A tryptophan sits on one helix of this target, a tetratricopeptide repeat protein from Pseudomonadota, with a leucine beside it and polar residues nearby. A nanobody was edited against that site, one variant after another. All structures and effects on binding described here came from a model, and none was tested at the bench.

The target: DNADIYNSRCWLRATTGTDLKGALEDCNNSLKLKPDEANTLDSRGLVNTKLGLYDKAVADYSAALKLKETAGALYGRGLAKRLGGDKEGGDIDIARAVKIDANVGKDYSSYGL

The starting nanobody: EVQLVESGGGQVETGGSLRLSCQASGSLSSFKFVAWFRQRPGKEREFVATIFIGASYITYGSSVKGRFTISRDNAKSTVYLQMNSLKPEDTAVYYCYAFWSRRGSWGQGTQVTVSS

Backbone model:
């Protein structure tokens, strides 16, 4: 469906670092169609992190985590918190993420973070 | 874990055609999407085309739309990029990118050179 396509293209652009403005539009369009999608909120968190919009990234990841606790969303929020100046809160999130999935750091390294 | 092998690159004159292949080590059905990117000399990598496996949806970058076609052969675990009406501006290293679950994998790239 259109929401899945928008989320997939958002994720493709976010993880490869190509056309971050287009990625944000794709994620926004996906969320207009399906507002409470944890995967899409996670994707927009990554987009906002790469755009340097750390407060927005933390908000997106936090919304995703309210819907479903995942290692990816915890690690992503942790990175966004650290980059935005909250090193201690970020380290707590990262530690929780790694406890759920020891390989989550490698995933984020593959995204360029 | 997933290996991607690009082939089909080479040198061609302006107006010519080439077909790139990206062969995956596993079934294409395990991927969410497979995409082609390229890196032109001195430029950042840019999106060329993607195929979303489950939905069979295809998108193209604006500079290649109408000239390039992405397709797949599930039996061969291969995604193709048919490049027609090639221009010198298409000279680049072309990379295959596959995504499954939360992890992406890049191929090593294949050089395409379009001469005047």
């Amino acid at each position: 469906d259109n929401a899945d396509i928008y989320n997939s293209r958002c994720w493709l652009r976010a993880t490869t670092g190509t056309d971050l403005k287009g990625a944000l539009e794709d994620c926004n369009n996906s969320l207009k169609l399906k507002p409470d999608e944890a995967n899409t909120l996670d994707s927009r968190g990554l987009v906002n992190t790469k755009l340097g919009l750390y407060d927005k990234a933390v908000a997106d990841y936090s919304a995703a985590l309210k819907l479903k606790e995942t290692a990816g969303a915890l690690y992503g929020r942790g990175l966004a918190k650290r980059l935005g100046g909250d090193k201690e809160g970020g380290d707590i999130d990262i530690a929780r993420a790694v406890k759920i999935d020891a390989n989550v750091g490698k995933d984020y390294s593959s995204y360029g973070l | 874990e997933v290996q991607l092998v690009e082939s089909g690159g080479g040198q061609v004159e302006t107006g010519g055609s080439l077909r790139l292949s990206c062969q995956a080590s596993g079934s294409l059905s395990s991927f969410k999407f497979v995409a082609w990117f390229r890196q032109r000399p001195g430029k950042e990598r840019e999106f060329v085309a993607t195929i979303f496996i489950g939905a069979s949806y295809i998108t193209y970058g604006s500079s290649v739309k109408g000239r390039f076609t992405i397709s797949r052969d599930n039996a061969k675990s291969t995604v193709y990029l048919q490049m027609n009406s090639l221009k010198p501006e298409d000279t680049a290293v072309y990379y295959c990118y596959a995504f499954w679950s939360r992890r992406g994998s890049w191929g090593q790239g294949t050089q395409v050179t379009v001469s005047s």

Residues are numbered sequentially along each chain, without an antibody numbering scheme. At the start, the binder's CDR1 and CDR2 lay against the target's I5, S8, R9 and L12, framework residues covered L12, T16 and T18, and CDR3 reached toward W11 and the acidic residues beyond it.

## Methionine at 103

The edit R103->M replaced a CDR3 arginine that formed a salt bridge with the target's D107. Computed binding went down, and the model could not place the variant with confidence. Methionine is long but uncharged, so the lost charge pairing is a plausible cause.

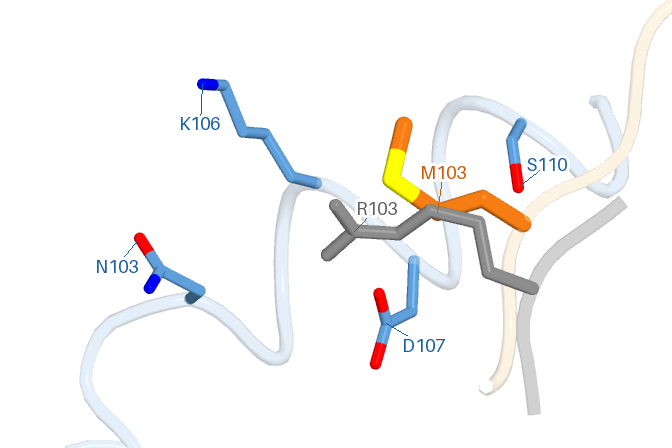
R103->M near the target's K106, D107 and S110, with the old side chain in gray, the new one in orange and target residues in blue. Dashes in these pictures mark polar contacts in a single prediction; the discussion ignores those that don't recur across predictions.

## Lysine at 102

Next door, R102->K changed an arginine that rested on the target's W11, paired with D42 and hydrogen-bonded to Y108 and, through the backbone, Y111. The variant was expected to be a stronger binder and became the best design so far.

The lysine kept the Y111 bond and paired with the target's D101 instead. Elsewhere in CDR3, F99 reached the target's Y111, R103 met its K106, and G104 made a backbone hydrogen bond to its S110. A slimmer positive side chain may have let the loop settle more comfortably.

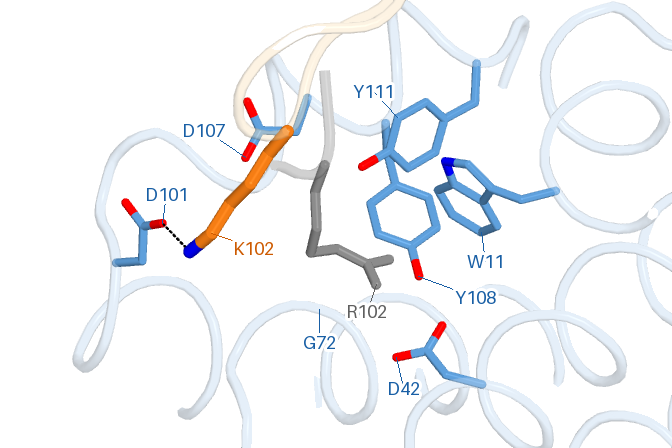
R102->K among the target's W11, D42, D101 and Y111.

## Positions 33, 50 and 97

This variant combined F33->H in CDR1, T50->S in CDR2 and Y97->R in CDR3. All three old residues touched the target's L12, and Y97 also lay against T16 and hydrogen-bonded to T15. Together the edits were predicted to be very harmful, and no reliable binding arrangement emerged. Making the surroundings of a leucine more polar probably suited it poorly, though no single edit can be blamed.

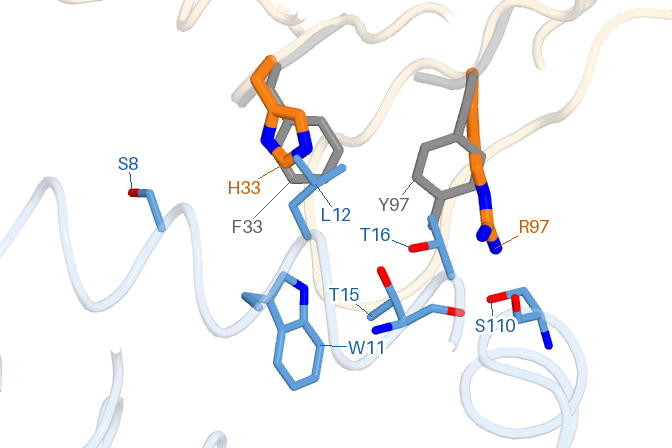
Y97->R and F33->H, laid onto the earlier design's pose, near the target's L12, T15 and T16.

## Phenylalanine at 97, methionine at 99

Y97->F removed the hydroxyl from the tyrosine touching the target's L12, T15 and T16, while F99->M replaced a ring lying on its W11 and Y111. Computed binding rose, and both edits were carried forward.

F97 kept only T16, M99 touched T15 and Y111, and the binder's F47 regained L12. Several contacts disappeared, including the salt bridge from K102 to the target's D101. The contacts do not readily explain the gain, but the hydrogen bond to T15 appeared dispensable.

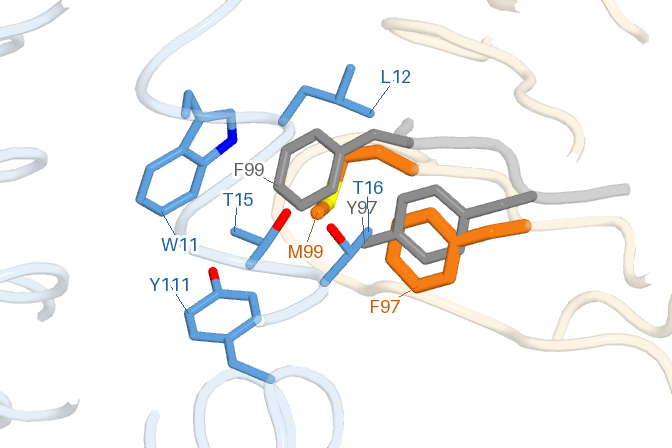
F99->M and Y97->F beside the target's W11, T15, T16 and Y111.

## Leucine at 33

F33->L exchanged the CDR1 ring resting on the target's L12 for a branched side chain. The model predicted a weaker binder, so F33 stayed.

The leucine still touched L12, but the nanobody shifted. Its K32 paired with the target's D4, and its F52 and A55 reached I5, while F47, T50 and F52 all left L12. In this setting, the new contacts apparently did not make up for uncovering that leucine.

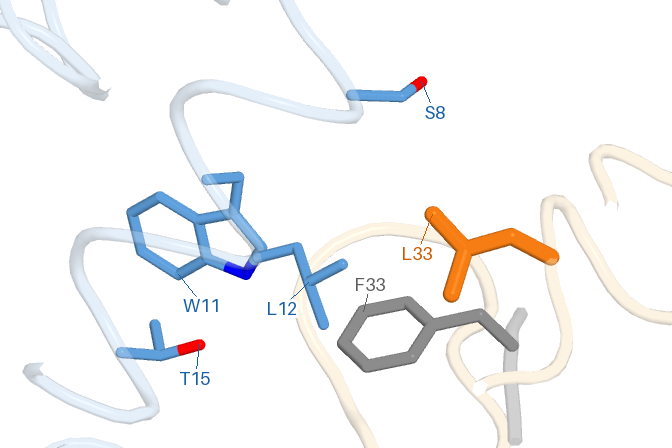
F33->L with the target's S8, W11, L12 and T15.

## Two glycines

G54->K altered a CDR2 position with no lasting target contact, and G104->I altered the CDR3 glycine whose backbone bonded to the target's S110. Computed binding fell sharply.

K54 found no partner, while I104 lay against S110 and Y111. The binder moved again: its T50 and F52 lost the target's L12 and its M99 lost T15, although K32, F33 and F97 gained contacts. The disturbed packing may have mattered, but the two edits could not be separated.

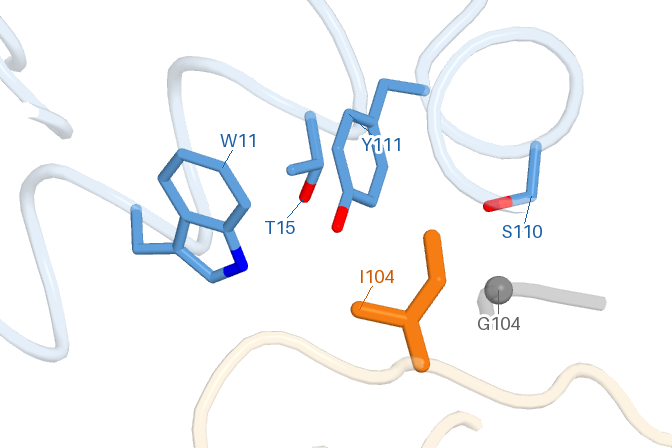
G104->I beside the target's W11, T15, S110 and Y111.

## Leucine at 33, isoleucine at 104

Here F33->L was paired with G104->I, replacing the ring on the target's L12 and the glycine bonded to its S110. Although each had appeared in a losing variant, the pair was predicted to be helpful and gave the new best design so far.

L33 only grazed L12, while I104 nestled against T15, S110 and Y111. The nanobody shifted, taking F47, T50 and F52 off L12 but bringing F97 onto it, and K32 paired with the target's D4. K102 now reached the target's N39, D42 and S43. Perhaps the isoleucine supported a position that L33 alone could not make favorable.

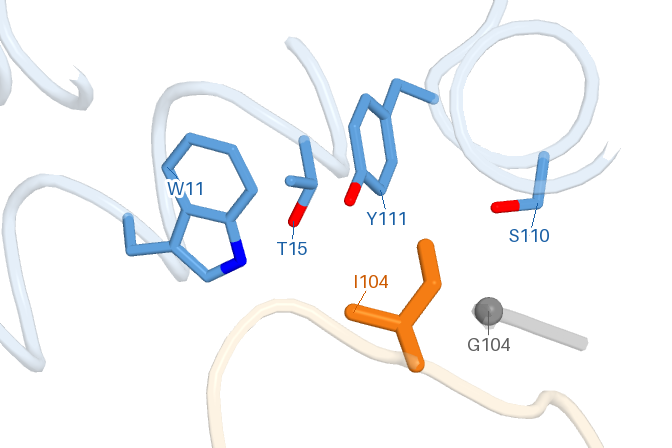
G104->I against the target's T15, S110 and Y111.

## Glutamine at 102, lysine at 103

K102->Q and R103->K changed both positive residues of CDR3. K102 had lain along the target's W11, paired with D42 and hydrogen-bonded to N39, S43 and Y111, while R103 bridged D101 and D107. This was expected to be a much weaker binder.

Q102 kept just W11 and Y111, K103 held only D107, and the binder's K32 lost D4. Giving up these charge pairs probably contributed to the drop.

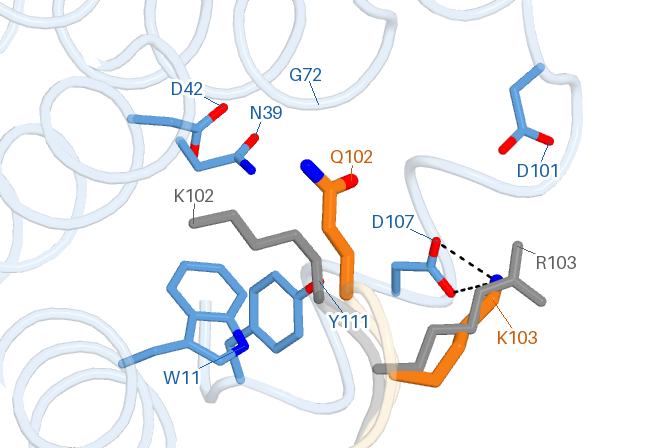
K102->Q and R103->K near the target's W11, D42, D101 and D107.

## Positions 52, 102 and 104

The edits were F52->L, K102->P and I104->F. F52 had touched the target's I5 and S8, K102 had filled the polar pocket around D42, and I104 had met T15, S110 and Y111. Computed binding dropped steeply.

L52 retained I5, and F104 kept the isoleucine's partners, but P102 merely brushed W11 and Y111. Proline has neither charge nor reach and constrains the backbone, making it the likeliest culprit, though it was not tested alone.

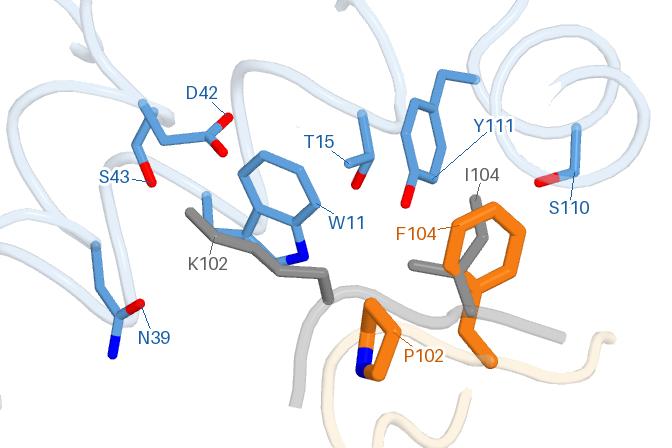
K102->P and I104->F with the target's W11, D42, S110 and Y111.

## Lysine at 54

G54->K returned on its own, at a position that still made no consistent contact. It was predicted to be harmless but no improvement, and the glycine stayed. The lysine did not engage the target either. That makes it an unlikely sole cause of the earlier loss with G104->I, although the surrounding design had since changed.

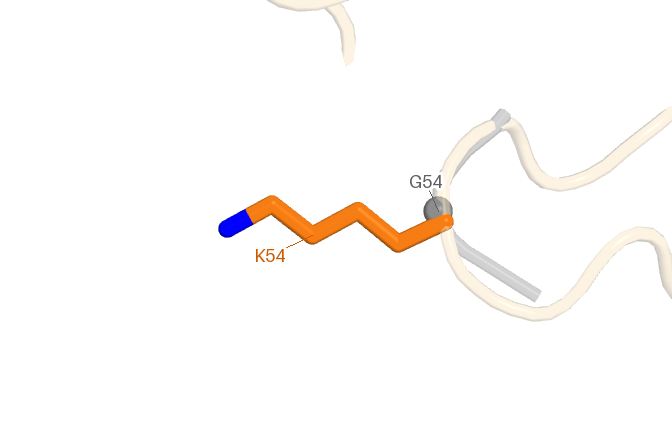
G54->K, with no target residue close enough to be drawn.

## Positions 31, 52 and 99

This variant joined F31->L, F52->L and M99->F. In CDR1, F31 had no regular partner; F52 touched the target's I5 and S8, and M99 by now touched S8, W11 and L12. Predicted binding went up, and all three edits entered the best design so far.

Each new residue matched its predecessor's contacts. Around them, the binder's L33 and T50 settled onto the target's L12 and its Y57 hydrogen-bonded to R9, while K102 lost a backbone bond to W11. A snugger fit along the helix is a reasonable explanation, with the credit belonging to the set.

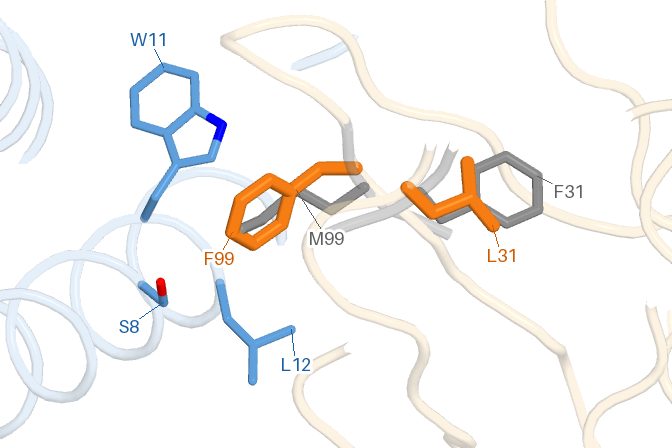
M99->F and F31->L, shown with the target's S8, W11 and L12.

## Asparagine at 102

K102->N shortened and neutralized the side chain that ran past the target's W11 to N39, D42 and S43. The edit was predicted to be harmful. Asparagine kept the backbone bond to Y111 and found a hydrogen bond to D107, but lost the pocket. Made alone, this edit suggests that lysine's length, charge or both were valuable.

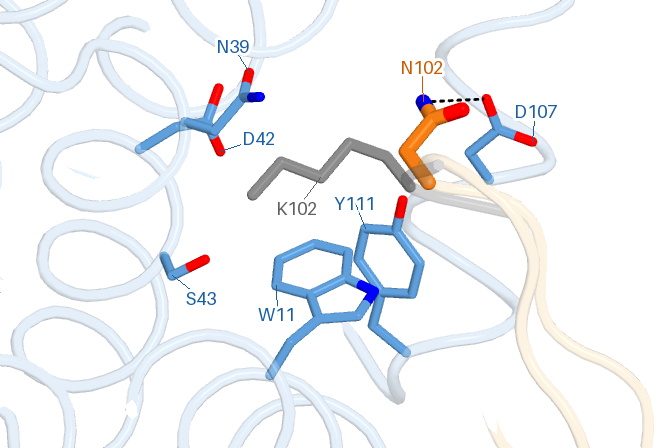
K102->N near the target's W11, N39, D42, S43 and D107.

## Histidine at 103, serine at 104

R103->H replaced the partner of the target's D101 and D107, and I104->S replaced the side chain against its T15, S110 and Y111. The expected result was a far weaker binder, which the model could not position reliably. Histidine is mostly neutral and serine offers little nonpolar surface, so two neighboring supports may have gone at once.

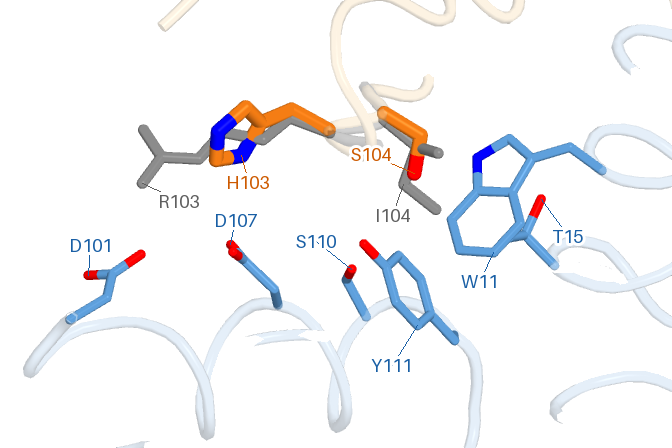
I104->S and R103->H with the target's T15, D101, D107, S110 and Y111.

## Alanine at 50

T50->A trimmed a CDR2 residue lying against the target's L12. Computed binding was essentially unchanged, and the threonine was retained. Alanine made only faint contact with L12, and the binder's L52 slipped off the target's S8, suggesting that neither contact carried much weight.

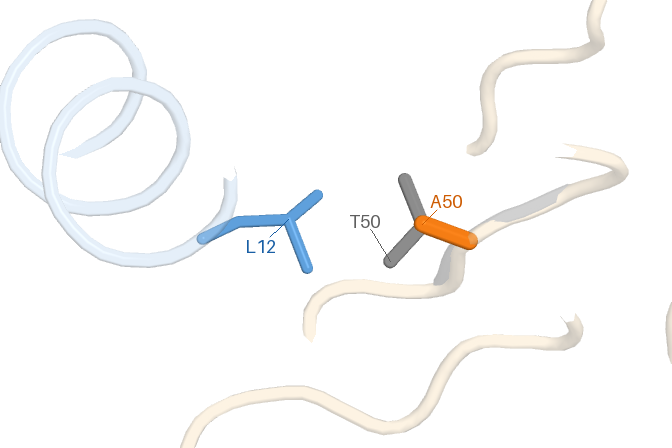
T50->A next to the target's L12.

## Threonine at 97

F97->T removed the ring spanning the target's L12 and T16. The model predicted a large loss of binding.

Threonine made no sustained contact, and the effects spread: the binder's K32 lost the target's D4, F99 lost S8, and K102 lost a hydrogen bond to N39. The ring probably both covered this patch and helped hold the nanobody in position.

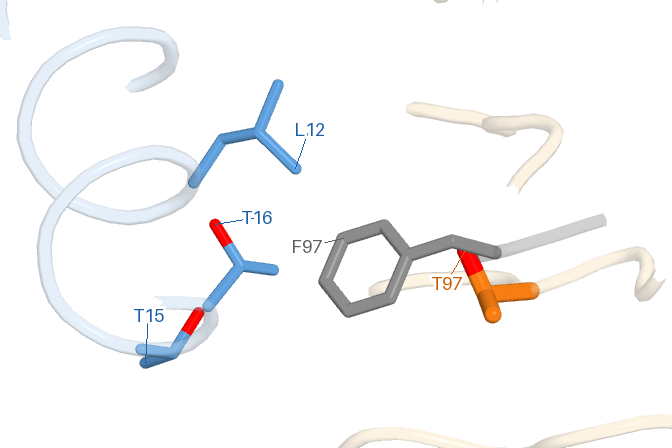
F97->T facing the target's L12, T15 and T16.

## Valine at 52, isoleucine at 102

L52->V shortened the residue touching the target's I5 and S8, and K102->I replaced the lysine in the D42 pocket. Computed binding declined.

V52 kept only S8, and the binder's Y57 lost its bond to the target's R9, though L33 and A55 picked up contacts. I102 held on to W11 and Y111 but none of the pocket's polar residues. Nonpolar contact with the tryptophan seemed insufficient, although the valine may share the blame.

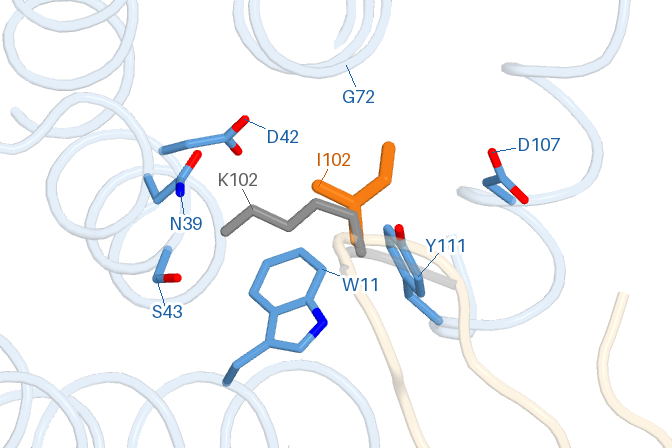
K102->I among the target's W11, N39, D42, S43 and Y111.

## Positions 57, 97 and 102

Y57->L, F97->Y and K102->Q were made together. Y57 had touched the target's I5 and bonded to R9, F97 had covered L12 and T16, and K102 had paired with D42. The combination was predicted to be strongly harmful.

L57 kept I5 but lost R9, while Y97 restored the hydrogen bond to T15. Q102 touched W11, N39 and Y111 without a salt bridge. The missing charge fits the other losses at 102, but its share here is uncertain.

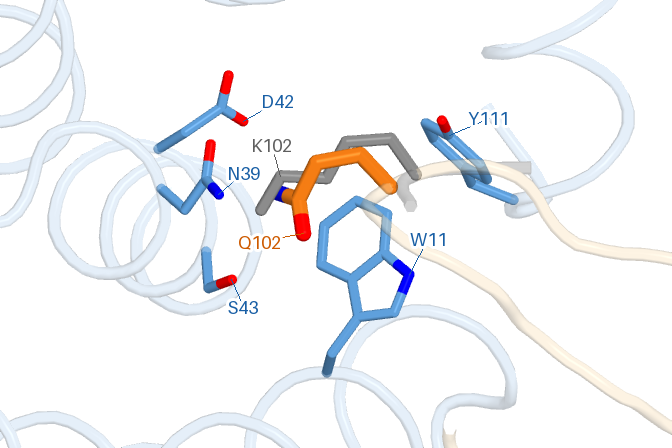
K102->Q beside the target's W11, N39, D42, S43 and Y111.

## What the target wants

The best design overall came from the variant combining F31->L, F52->L and M99->F: EVQLVESGGGQVETGGSLRLSCQASGSLSSLKLVAWFRQRPGKEREFVATILIGASYITYGSSVKGRFTISRDNAKSTVYLQMNSLKPEDTAVYYCFAFWSKRISWGQGTQVTVSS

It differed from the start by F31->L, F33->L, F52->L, Y97->F, R102->K and G104->I, with position 99 back at phenylalanine. It was expected to be a much stronger binder, and its interface was modelled with confidence.

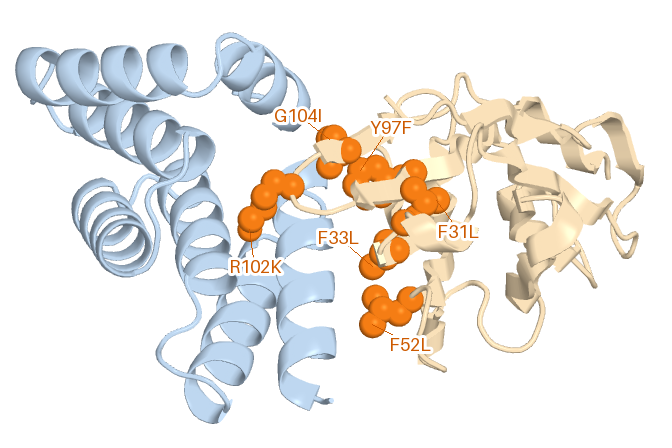
The final complex, with the target in pale blue, the binder in pale orange and side chains that differ from the start as orange spheres.

The predictions favor nonpolar cover for the target's W11, L12 and T16. A phenylalanine at binder position 97 had the clearest support, accompanied by F99, L33 and the framework's F37 and W106. Isoleucine at 104 suited the target's T15, S110 and Y111, but its benefit appeared only together with L33.

They also favor two long, positive side chains in CDR3: lysine at 102, passing the target's W11 to reach D42, N39 and S43, and arginine at 103 for its D101 and D107. At the other end, the binder's K32, L52 and Y57 engaged the target's D4, I5, S8 and R9, though their individual value was not established.

Alanine at 50 and lysine at 54 were tolerated in the later designs. The computed results argue against removing the charge at 102 or 103, shrinking the ring at 97, or making the cover over L12 broadly polar. They also favor judging edits in combination, since a small shift of the nanobody can change what a side chain contributes.